Mutating a minibinder against the phage TP901-1 major tail protein

A phenylalanine on a helix of the TP901-1 major tail protein offers its aromatic ring at one end of the binding site, which continues across neighbouring strands and loops. The binder was a 79-residue miniprotein that met this surface with two helices. All structures here were modelled, and whether a mutation strengthened, weakened or maintained binding was decided by computation, not measurement.

Target sequence: MAKFYAQDYKVTVGTAVLSSSIASVTLDITSDEVETTSFGSSYRSRIGGLKDASVSLDFHQDFGAGAVDALLFPLMGTLVDVKIAPTSGTVTATNPEYRFSALVTQYQPFAGAVGDLATLSVTWPVSGEVVRGTAPAA

Starting binder: GEIIKIIKQLLQNLKNIDKNMKKFQDEIDEMNRDERRGPPSRRRRRRHKKEKKKNKKLIKILKKLKKKVLKQLKKLLKQ

The two are predicted to dock like this:
């Protein structure tokens, strides 16, 4: 039985690929609004447009230059483009890329216990549509 | 040095928060203006209602974030 582990996901926040710094990612597309739009739309890749989506990310905290803290702290209060794909390979119908803007509403740089591997979790609301792309972005 | 850098970043975060709150409010105001220029179709009216509700929710979240950032800034200024 083949298994697909979440840490194989390609996750891009803004222009930074953070896949190796992410322990888990969840894209939660909630409510009846998603169902109304997704199934009646002429776009296969149109999942959102309902604005009740959120993204949850667990990071391995890293205070190094150009790492998680340095990238996320300046983003508080901003809309950031997020891209999530099952693998880092070419975007295709079997490796689709979910694309959306998220409002960075949470960042807690110090969340771990003393002596544990430092991790942090965020949940950010999605602004606008979640697009499911099956071809590289134009 | 280090405290000054953190204060500068928190001030930038406040600027970003205010900018996005204004963006979301401007979008609400534009939808309201569009509705006054002529009655929207049922579909457009429903879409405007959902978008306004979402933007109001995002503004509320940003107001809470702003309070947290201001609290942190105040704490640093007392050190």
């Amino acid at each position: 039985m083949a298994k697909f582990y979440a840490q194989d996901y390609k996750v891009t926040v803004g222009t930074a690929v953070l896949s190796s710094s992410i322990a888990s990612v969840t894209l939660d597309i909630t409510s009846d609004e998603v169902e109304t739009t997704s199934f009646g739309s002429s776009y296969r890749s149109r999942i959102g447009g309902l604005k009740d989506a959120s993204v949850s990310l667990d990071f391995h905290q890293d205070f190094g230059a150009g790492a998680v803290d340095a990238l996320l702290f300046p983003l508080m209060g901003t809309l950031v483009d997020v891209k999530i794909a099952p693998t880092s390979g070419t975007v295709t119908a079997t490796n689709p890329e979910y694309r959306f803007s998220a409002l960075v509403t949470q960042y807690q740089p110090f969340a771990g216990a003393v002596g544990d591997l430092a991790t942090l979790s965020v949940t950010w609301p999605v602004s606008g549509e979640v697009v499911r792309g099956t071809a590289p972005a134009a | 040095g280090e405290i000054i850098k953190i204060i500068k970043q928190l001030l930038q975060n406040l600027k970003n928060i205010d900018k996005n709150m204004k963006k979301f409010q401007d979008e609400i105001d534009e939808m309201n203006r569009d509705e006054r220029r002529g009655p929207p179709s049922r579909r457009r009216r429903r879409r405007h209602k959902k978008e306004k509700k979402k933007n109001k929710k995002l503004i509320k979240i940003l107001k809470k974030l702003k309070k947290k950032v201001l609290k942190q800034l105040k704490k640093l200024l007392k050190q």

Each design was built from and compared with the reference, the best design up to that point. Mutations were always in the binder, and target residues are labelled as such.

1. Leu58 in helix 2, which rested against target Leu103 and Pro125, was changed to Gln. The mutation was predicted to be deleterious. No reliable binding mode emerged, probably because a polar amide suits this hydrophobic patch poorly.

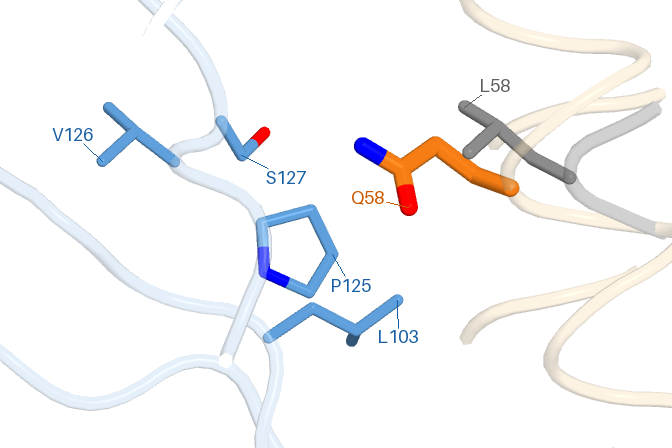
Leu58 to Gln near target Leu103 and Pro125, with the old side chain gray, the new one orange and target residues blue. In every panel, a dashed line is a polar contact in that particular model; the text follows the consensus of the predictions, so the two can differ.

2. This design combined Gln9 to Met, Glu51 to Lys and Leu65 to Arg. Gln9 in helix 1 lay against target Phe73 and Pro74; in helix 2, Glu51 had no lasting contact and Leu65 grazed target Gly77, Val104 and Thr105. The set was predicted to be strongly deleterious. The binder could not be placed confidently. Charge at position 65 may have been responsible, but no mutation was isolated.

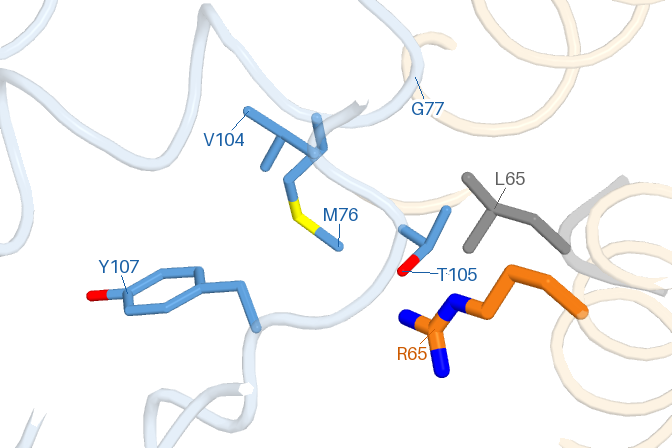
Leu65 to Arg beside target Met76, Gly77, Val104 and Thr105.

3. Gln9, against target Phe73 and Pro74, became Val. This was predicted to be beneficial, and the design became the reference. Val9 touched only Phe73, while binder Asn16 gained contact with target Gly77 and a hydrogen bond to the target Met76 backbone. A compact nonpolar side chain may have helped the helix settle in this design.

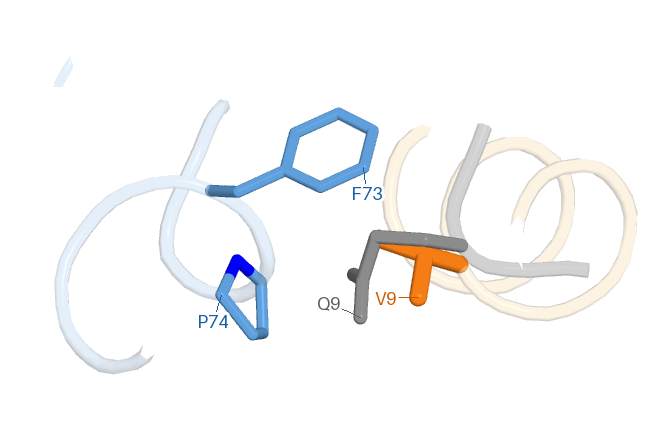
Gln9 to Val beside target Phe73 and Pro74.

4. Leu62 in helix 2, in contact with target Leu103, was replaced by Glu. A strongly deleterious effect was predicted. The complex lacked a dependable pose, plausibly because burying a carboxylate against leucine strips away its water without supplying a partner.

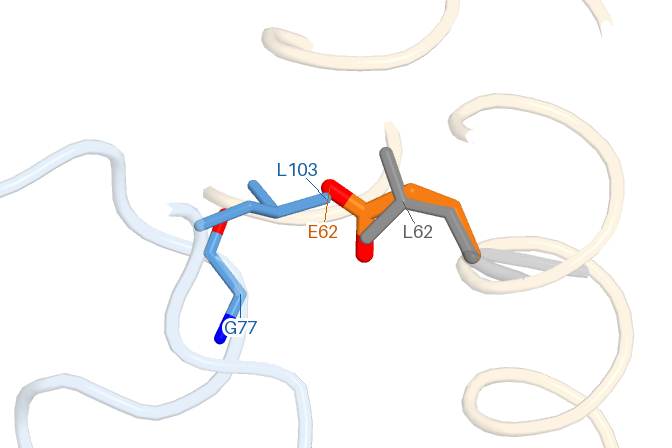
Leu62 to Glu, overlaid on the earlier design's pose, near target Gly77 and Leu103.

5. Ile61 in helix 2, which leaned on target Thr105, was mutated to Arg. The change was predicted to be beneficial and was carried forward. Arg61 reached both Thr105 and target Pro125, and binder Asn13 gained a hydrogen bond to the target Phe73 backbone. The longer reach apparently outweighed the loss of Asn16's recent contacts and of a salt bridge between binder Lys54 and target Asp52.

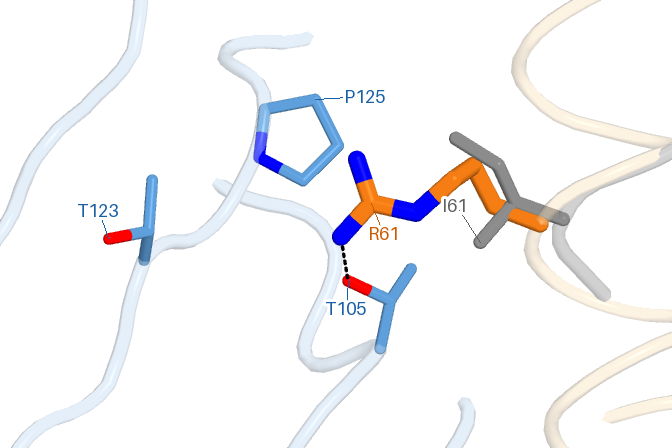
Ile61 to Arg among target Thr105, Thr123 and Pro125.

6. Glu51, without a lasting target contact, became Met. The prediction was neutral, so the reference stood. Met51 met target Leu50, but this peripheral contact seemed to add little.

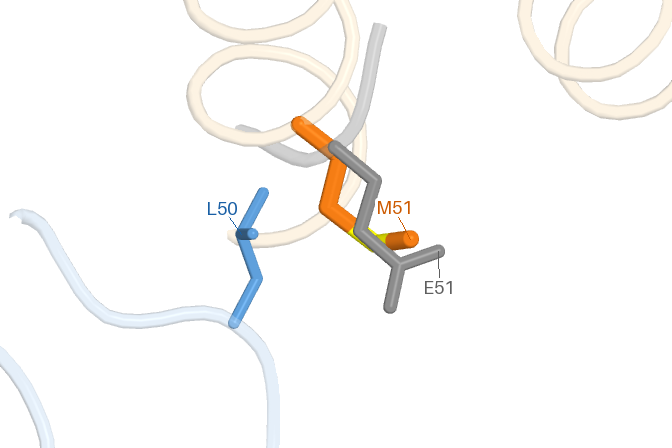
Glu51 to Met beside target Leu50.

7. Helix 2 received Lys54 to Leu, Lys68 to Gln and Gln72 to Trp. Lys54 had hydrogen-bonded to the backbone of target Val126 and Gly128, while the others had no steady partner. Together they were predicted to be beneficial, and all entered the reference. Leu54 brushed target Lys51 and Val126, Gln68 stayed free, and Trp72 lay against target Met76 and Pro109. Binder Arg61 also gained a hydrogen bond to the target Thr123 backbone. The broad indole ring may have helped by covering nonpolar surface, though its share was not isolated.

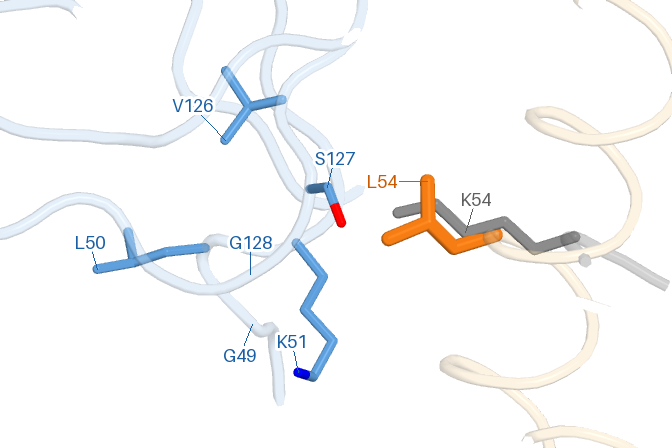
Lys54 to Leu near target Lys51, Val126 and Gly128.

8. Val9 to Asn, Lys50 to Thr and Trp72 to Tyr came together. Val9 had touched target Phe73 and Pro74, Trp72 target Met76 and Pro109, and Lys50 nothing consistently. The combination was predicted to be deleterious. Asn9 kept only Phe73, Thr50 skimmed target Asp32 and Leu50, and Tyr72 had no steady contact. Binder Ile6 also left Phe73, so reduced nonpolar coverage was a plausible cause.

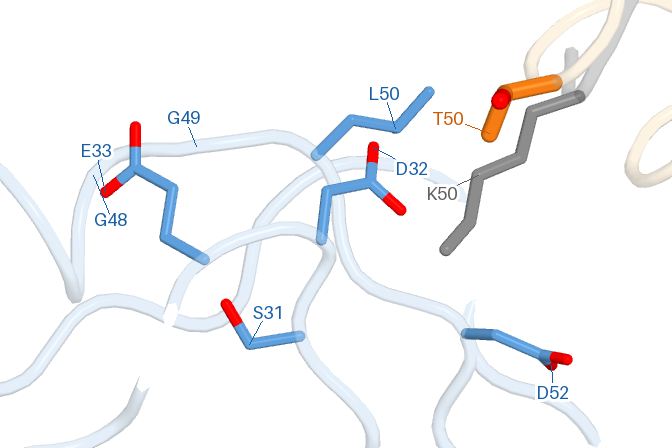
Lys50 to Thr near target Asp32 and Leu50.

9. Val9, next to target Phe73 and Pro74, was returned to Gln. The reversion was predicted to be neutral, and Val stayed. Gln9 touched the same residues, and binder Asn13 added hydrogen bonds to the backbone of target Pro74 and Met76. Valine's earlier advantage therefore seemed to depend on the surrounding design.

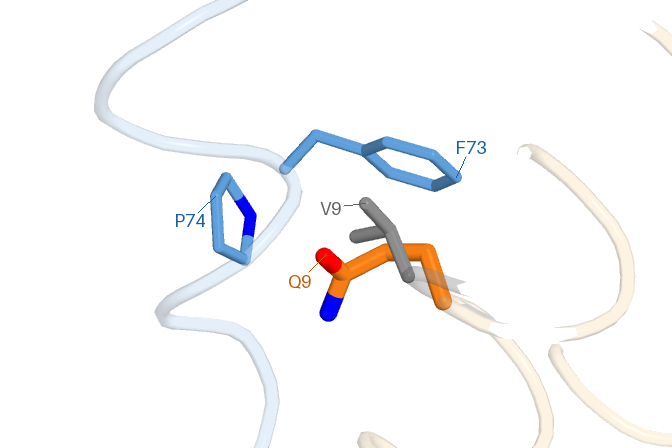
Val9 to Gln beside target Phe73 and Pro74.

10. Leu65, now seated against target Met76 and Thr105, was changed to His. This was predicted to be strongly deleterious. No trustworthy pose remained, suggesting that a rigid polar ring could not stand in for the aliphatic side chain.

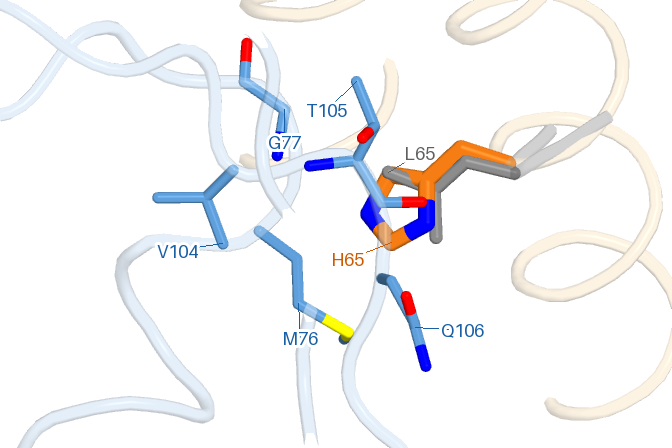
Leu65 to His near target Met76 and Thr105.

11. Asn13 in helix 1, which hydrogen-bonded to the target Phe73 backbone and touched target Met76, became Trp. The predicted effect was strongly deleterious. Trp13 kept those interactions and added packing against Phe73, but binder Ile6 and Leu10 lost that ring and Val9 lost target Pro74. The bulky indole probably pushed its neighbours away.

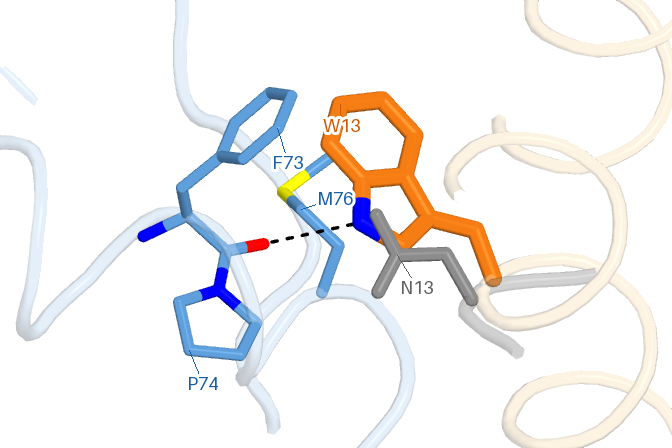
Asn13 to Trp beside target Phe73, Pro74 and Met76.

12. This design carried Val9 to Leu, Asn16 to Lys and Leu54 to Asn. The old residues had touched target Phe73 and Pro74, target Thr78 and, lightly, target Lys51 and Val126, respectively. They were jointly predicted to be deleterious. Lys16 and Asn54 formed hydrogen bonds to the backbone of target Pro74 and Leu50, respectively, but Leu9 missed Pro74 and binder Ile6 lost Phe73. The new bonds apparently did not repay the lost packing.

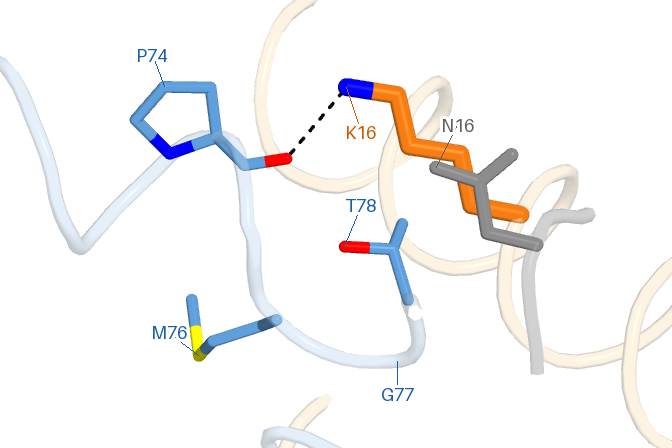
Asn16 to Lys near target Pro74 and Thr78.

13. Leu65, against target Met76 and Thr105, was replaced by Asn. The mutation was predicted to be strongly deleterious. Asn65 touched Thr105 and hydrogen-bonded to its backbone but no longer reached Met76. With the Arg and His designs, this suggested a need for hydrophobic packing here.

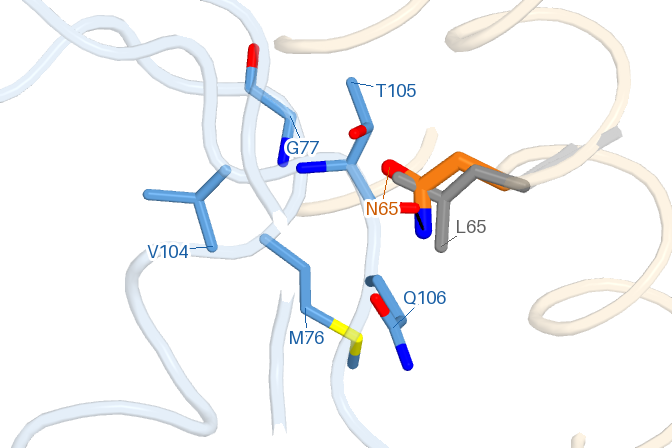
Leu65 to Asn near target Met76 and Thr105.

14. Leu11 in helix 1, which had no steady target contact, became Lys. A neutral effect was predicted, and the reference was retained. Lys11 was equally unengaged, consistent with a position outside the interface.

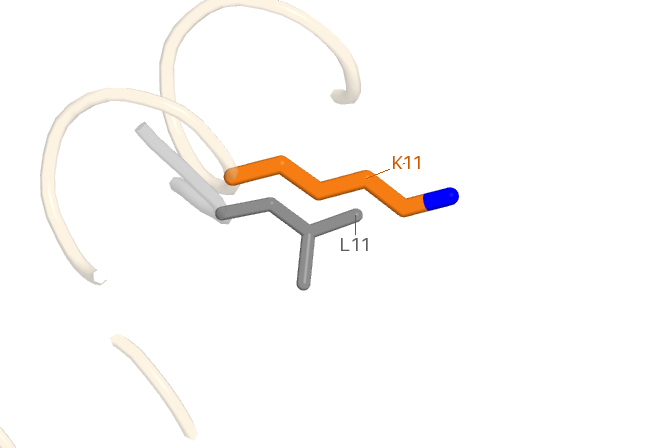
Leu11 to Lys, with no target residue close enough to be drawn.

15. Lys23 to Glu, Lys50 to Leu and Leu58 to Phe were combined. Lys23 had grazed target Leu79, Lys50 was free, and Leu58 lay against target Leu103 and Pro125. The set was predicted to be neutral and was not kept. Glu23 made no lasting contact, binder Leu50 met target Leu50, and Phe58 held the leucine's partners while adding target Ser127. Binder Arg61 lost its hydrogen bonds and Phe24 left Leu79, so gains and losses may have cancelled.

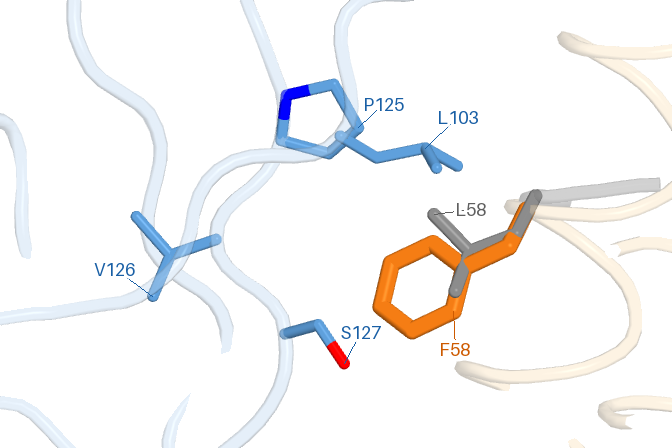
Leu58 to Phe near target Leu103, Pro125 and Ser127.

16. Binder Lys52 in helix 2, with no lasting target contact, was mutated to Arg. This was predicted to be neutral, leaving the reference unchanged. Arg52 kept the positive charge and likewise found no partner.

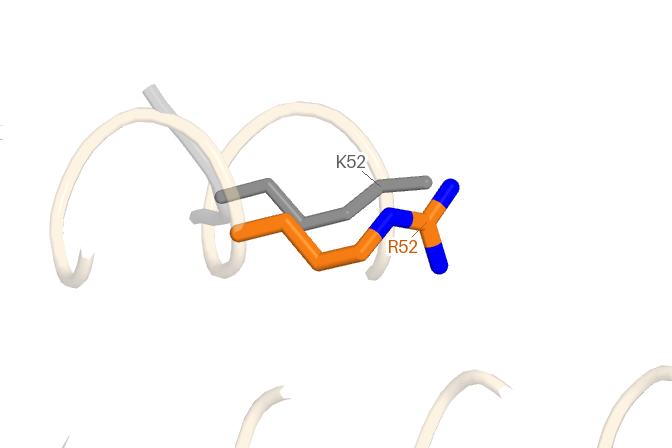
Lys52 to Arg, with no target residue near enough to be shown.

17. Leu62, which sat against target Gly77 and Leu103, became Phe. The exchange was predicted to be strongly deleterious. Phe62 kept both partners and added target Thr105, while binder Phe24 lost target Leu79. The contacts did not clearly explain so large an effect, though the ring may have been too bulky for this space.

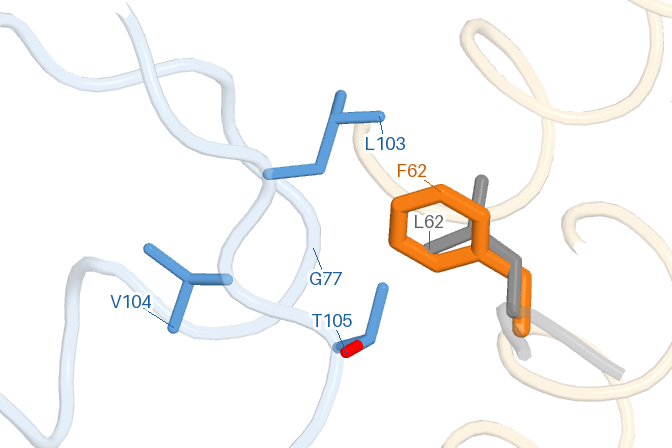
Leu62 to Phe among target Gly77, Leu103 and Thr105.

18. Ile17 to Leu and Asn20 to Ser in helix 1 accompanied Lys53 to Ser in helix 2. Ile17 had skimmed target Gly77, Asn20 had hydrogen-bonded to its backbone, and Lys53 was free. This design's mutations were predicted to be strongly deleterious. Leu17 rested on Gly77, Ser20 kept the hydrogen bond and Ser53 stayed free. Binder Phe24 lost target Leu79, but other contacts formed, leaving the cause unclear.

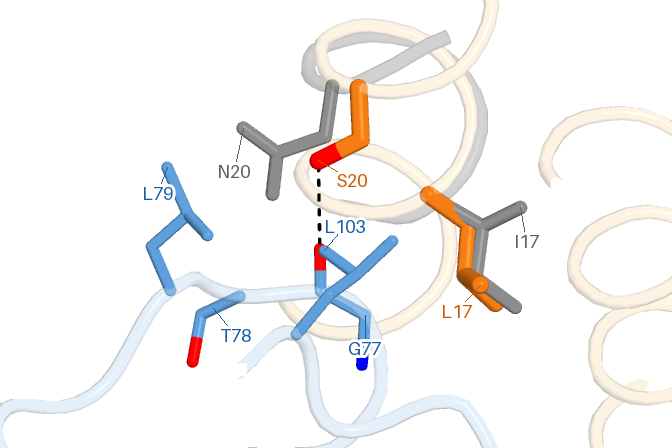
Asn20 to Ser and Ile17 to Leu near target Gly77, Thr78 and Leu79.

19. Helix 1 received Ile6 to Thr, Leu10 to Ala and Asn13 to Glu. Ile6 and Leu10 had lain against target Phe73, and Asn13 had hydrogen-bonded to its backbone and touched target Met76. The prediction was strongly deleterious. Thr6 still met Phe73, but Ala10 fell short and Glu13 kept only Met76. Thinner packing and the missing bond may both have contributed, since a carboxylate cannot replace an amide as a donor.

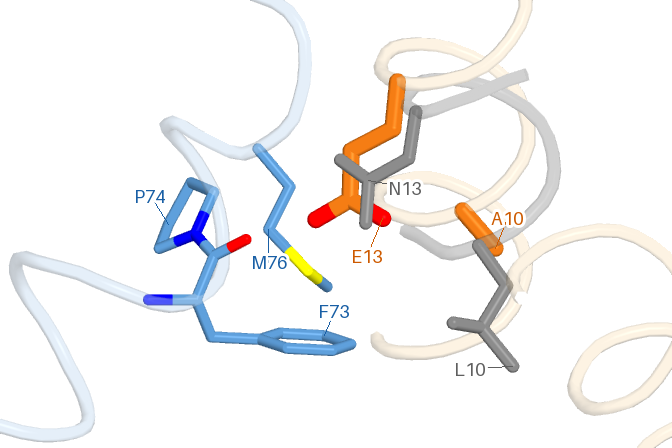
Asn13 to Glu and Leu10 to Ala near target Phe73, Pro74 and Met76.

Design 7 was the best overall, carrying Gln9 to Val, Lys54 to Leu, Ile61 to Arg, Lys68 to Gln and Gln72 to Trp. Its interface was modelled with confidence, and it was predicted to bind far better than the starting binder.

Final binder: GEIIKIIKVLLQNLKNIDKNMKKFQDEIDEMNRDERRGPPSRRRRRRHKKEKKLNKKLIKRLKKLKKQVLKWLKKLLKQ

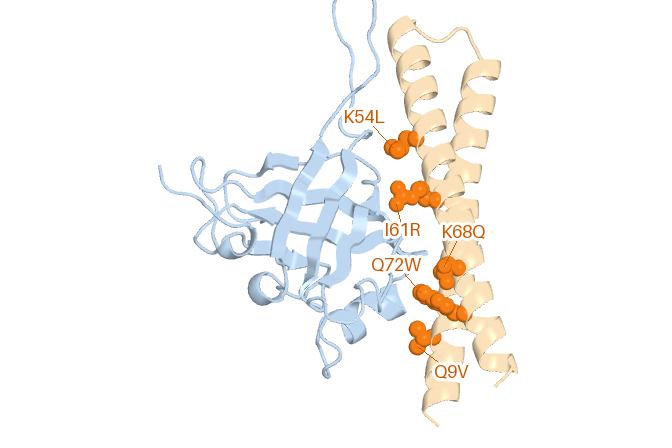
The whole final complex, with the target pale blue, the binder pale orange and side chains that differ from the start as orange spheres.

On helix 1, the predictions favored enclosing target Phe73 with Ile6, Leu10 and either Val9 or Gln9. They favored a small amide at position 13 to bond with the target backbone. Asn16 on target Thr78, Asn20 bonded to target Gly77, and Phe24 on target Leu79 and Leu103 completed this face, though none was tested alone.

On helix 2, they favored a hydrophobic residue at 58 over target Leu103 and Pro125, and leucine at both 62 and 65 over the surface formed by target Met76, Gly77, Leu103 and Thr105. The best design also had the long, hydrogen-bonding Arg61 reaching target Thr105, Thr123 and Pro125, and Trp72 covering target Met76 and Pro109. The predictions disfavored polar or charged side chains at 58, 62 and 65 and large aromatic rings at 13 and 62, even where these added contacts, while single changes at 11, 51 and 52 made little difference.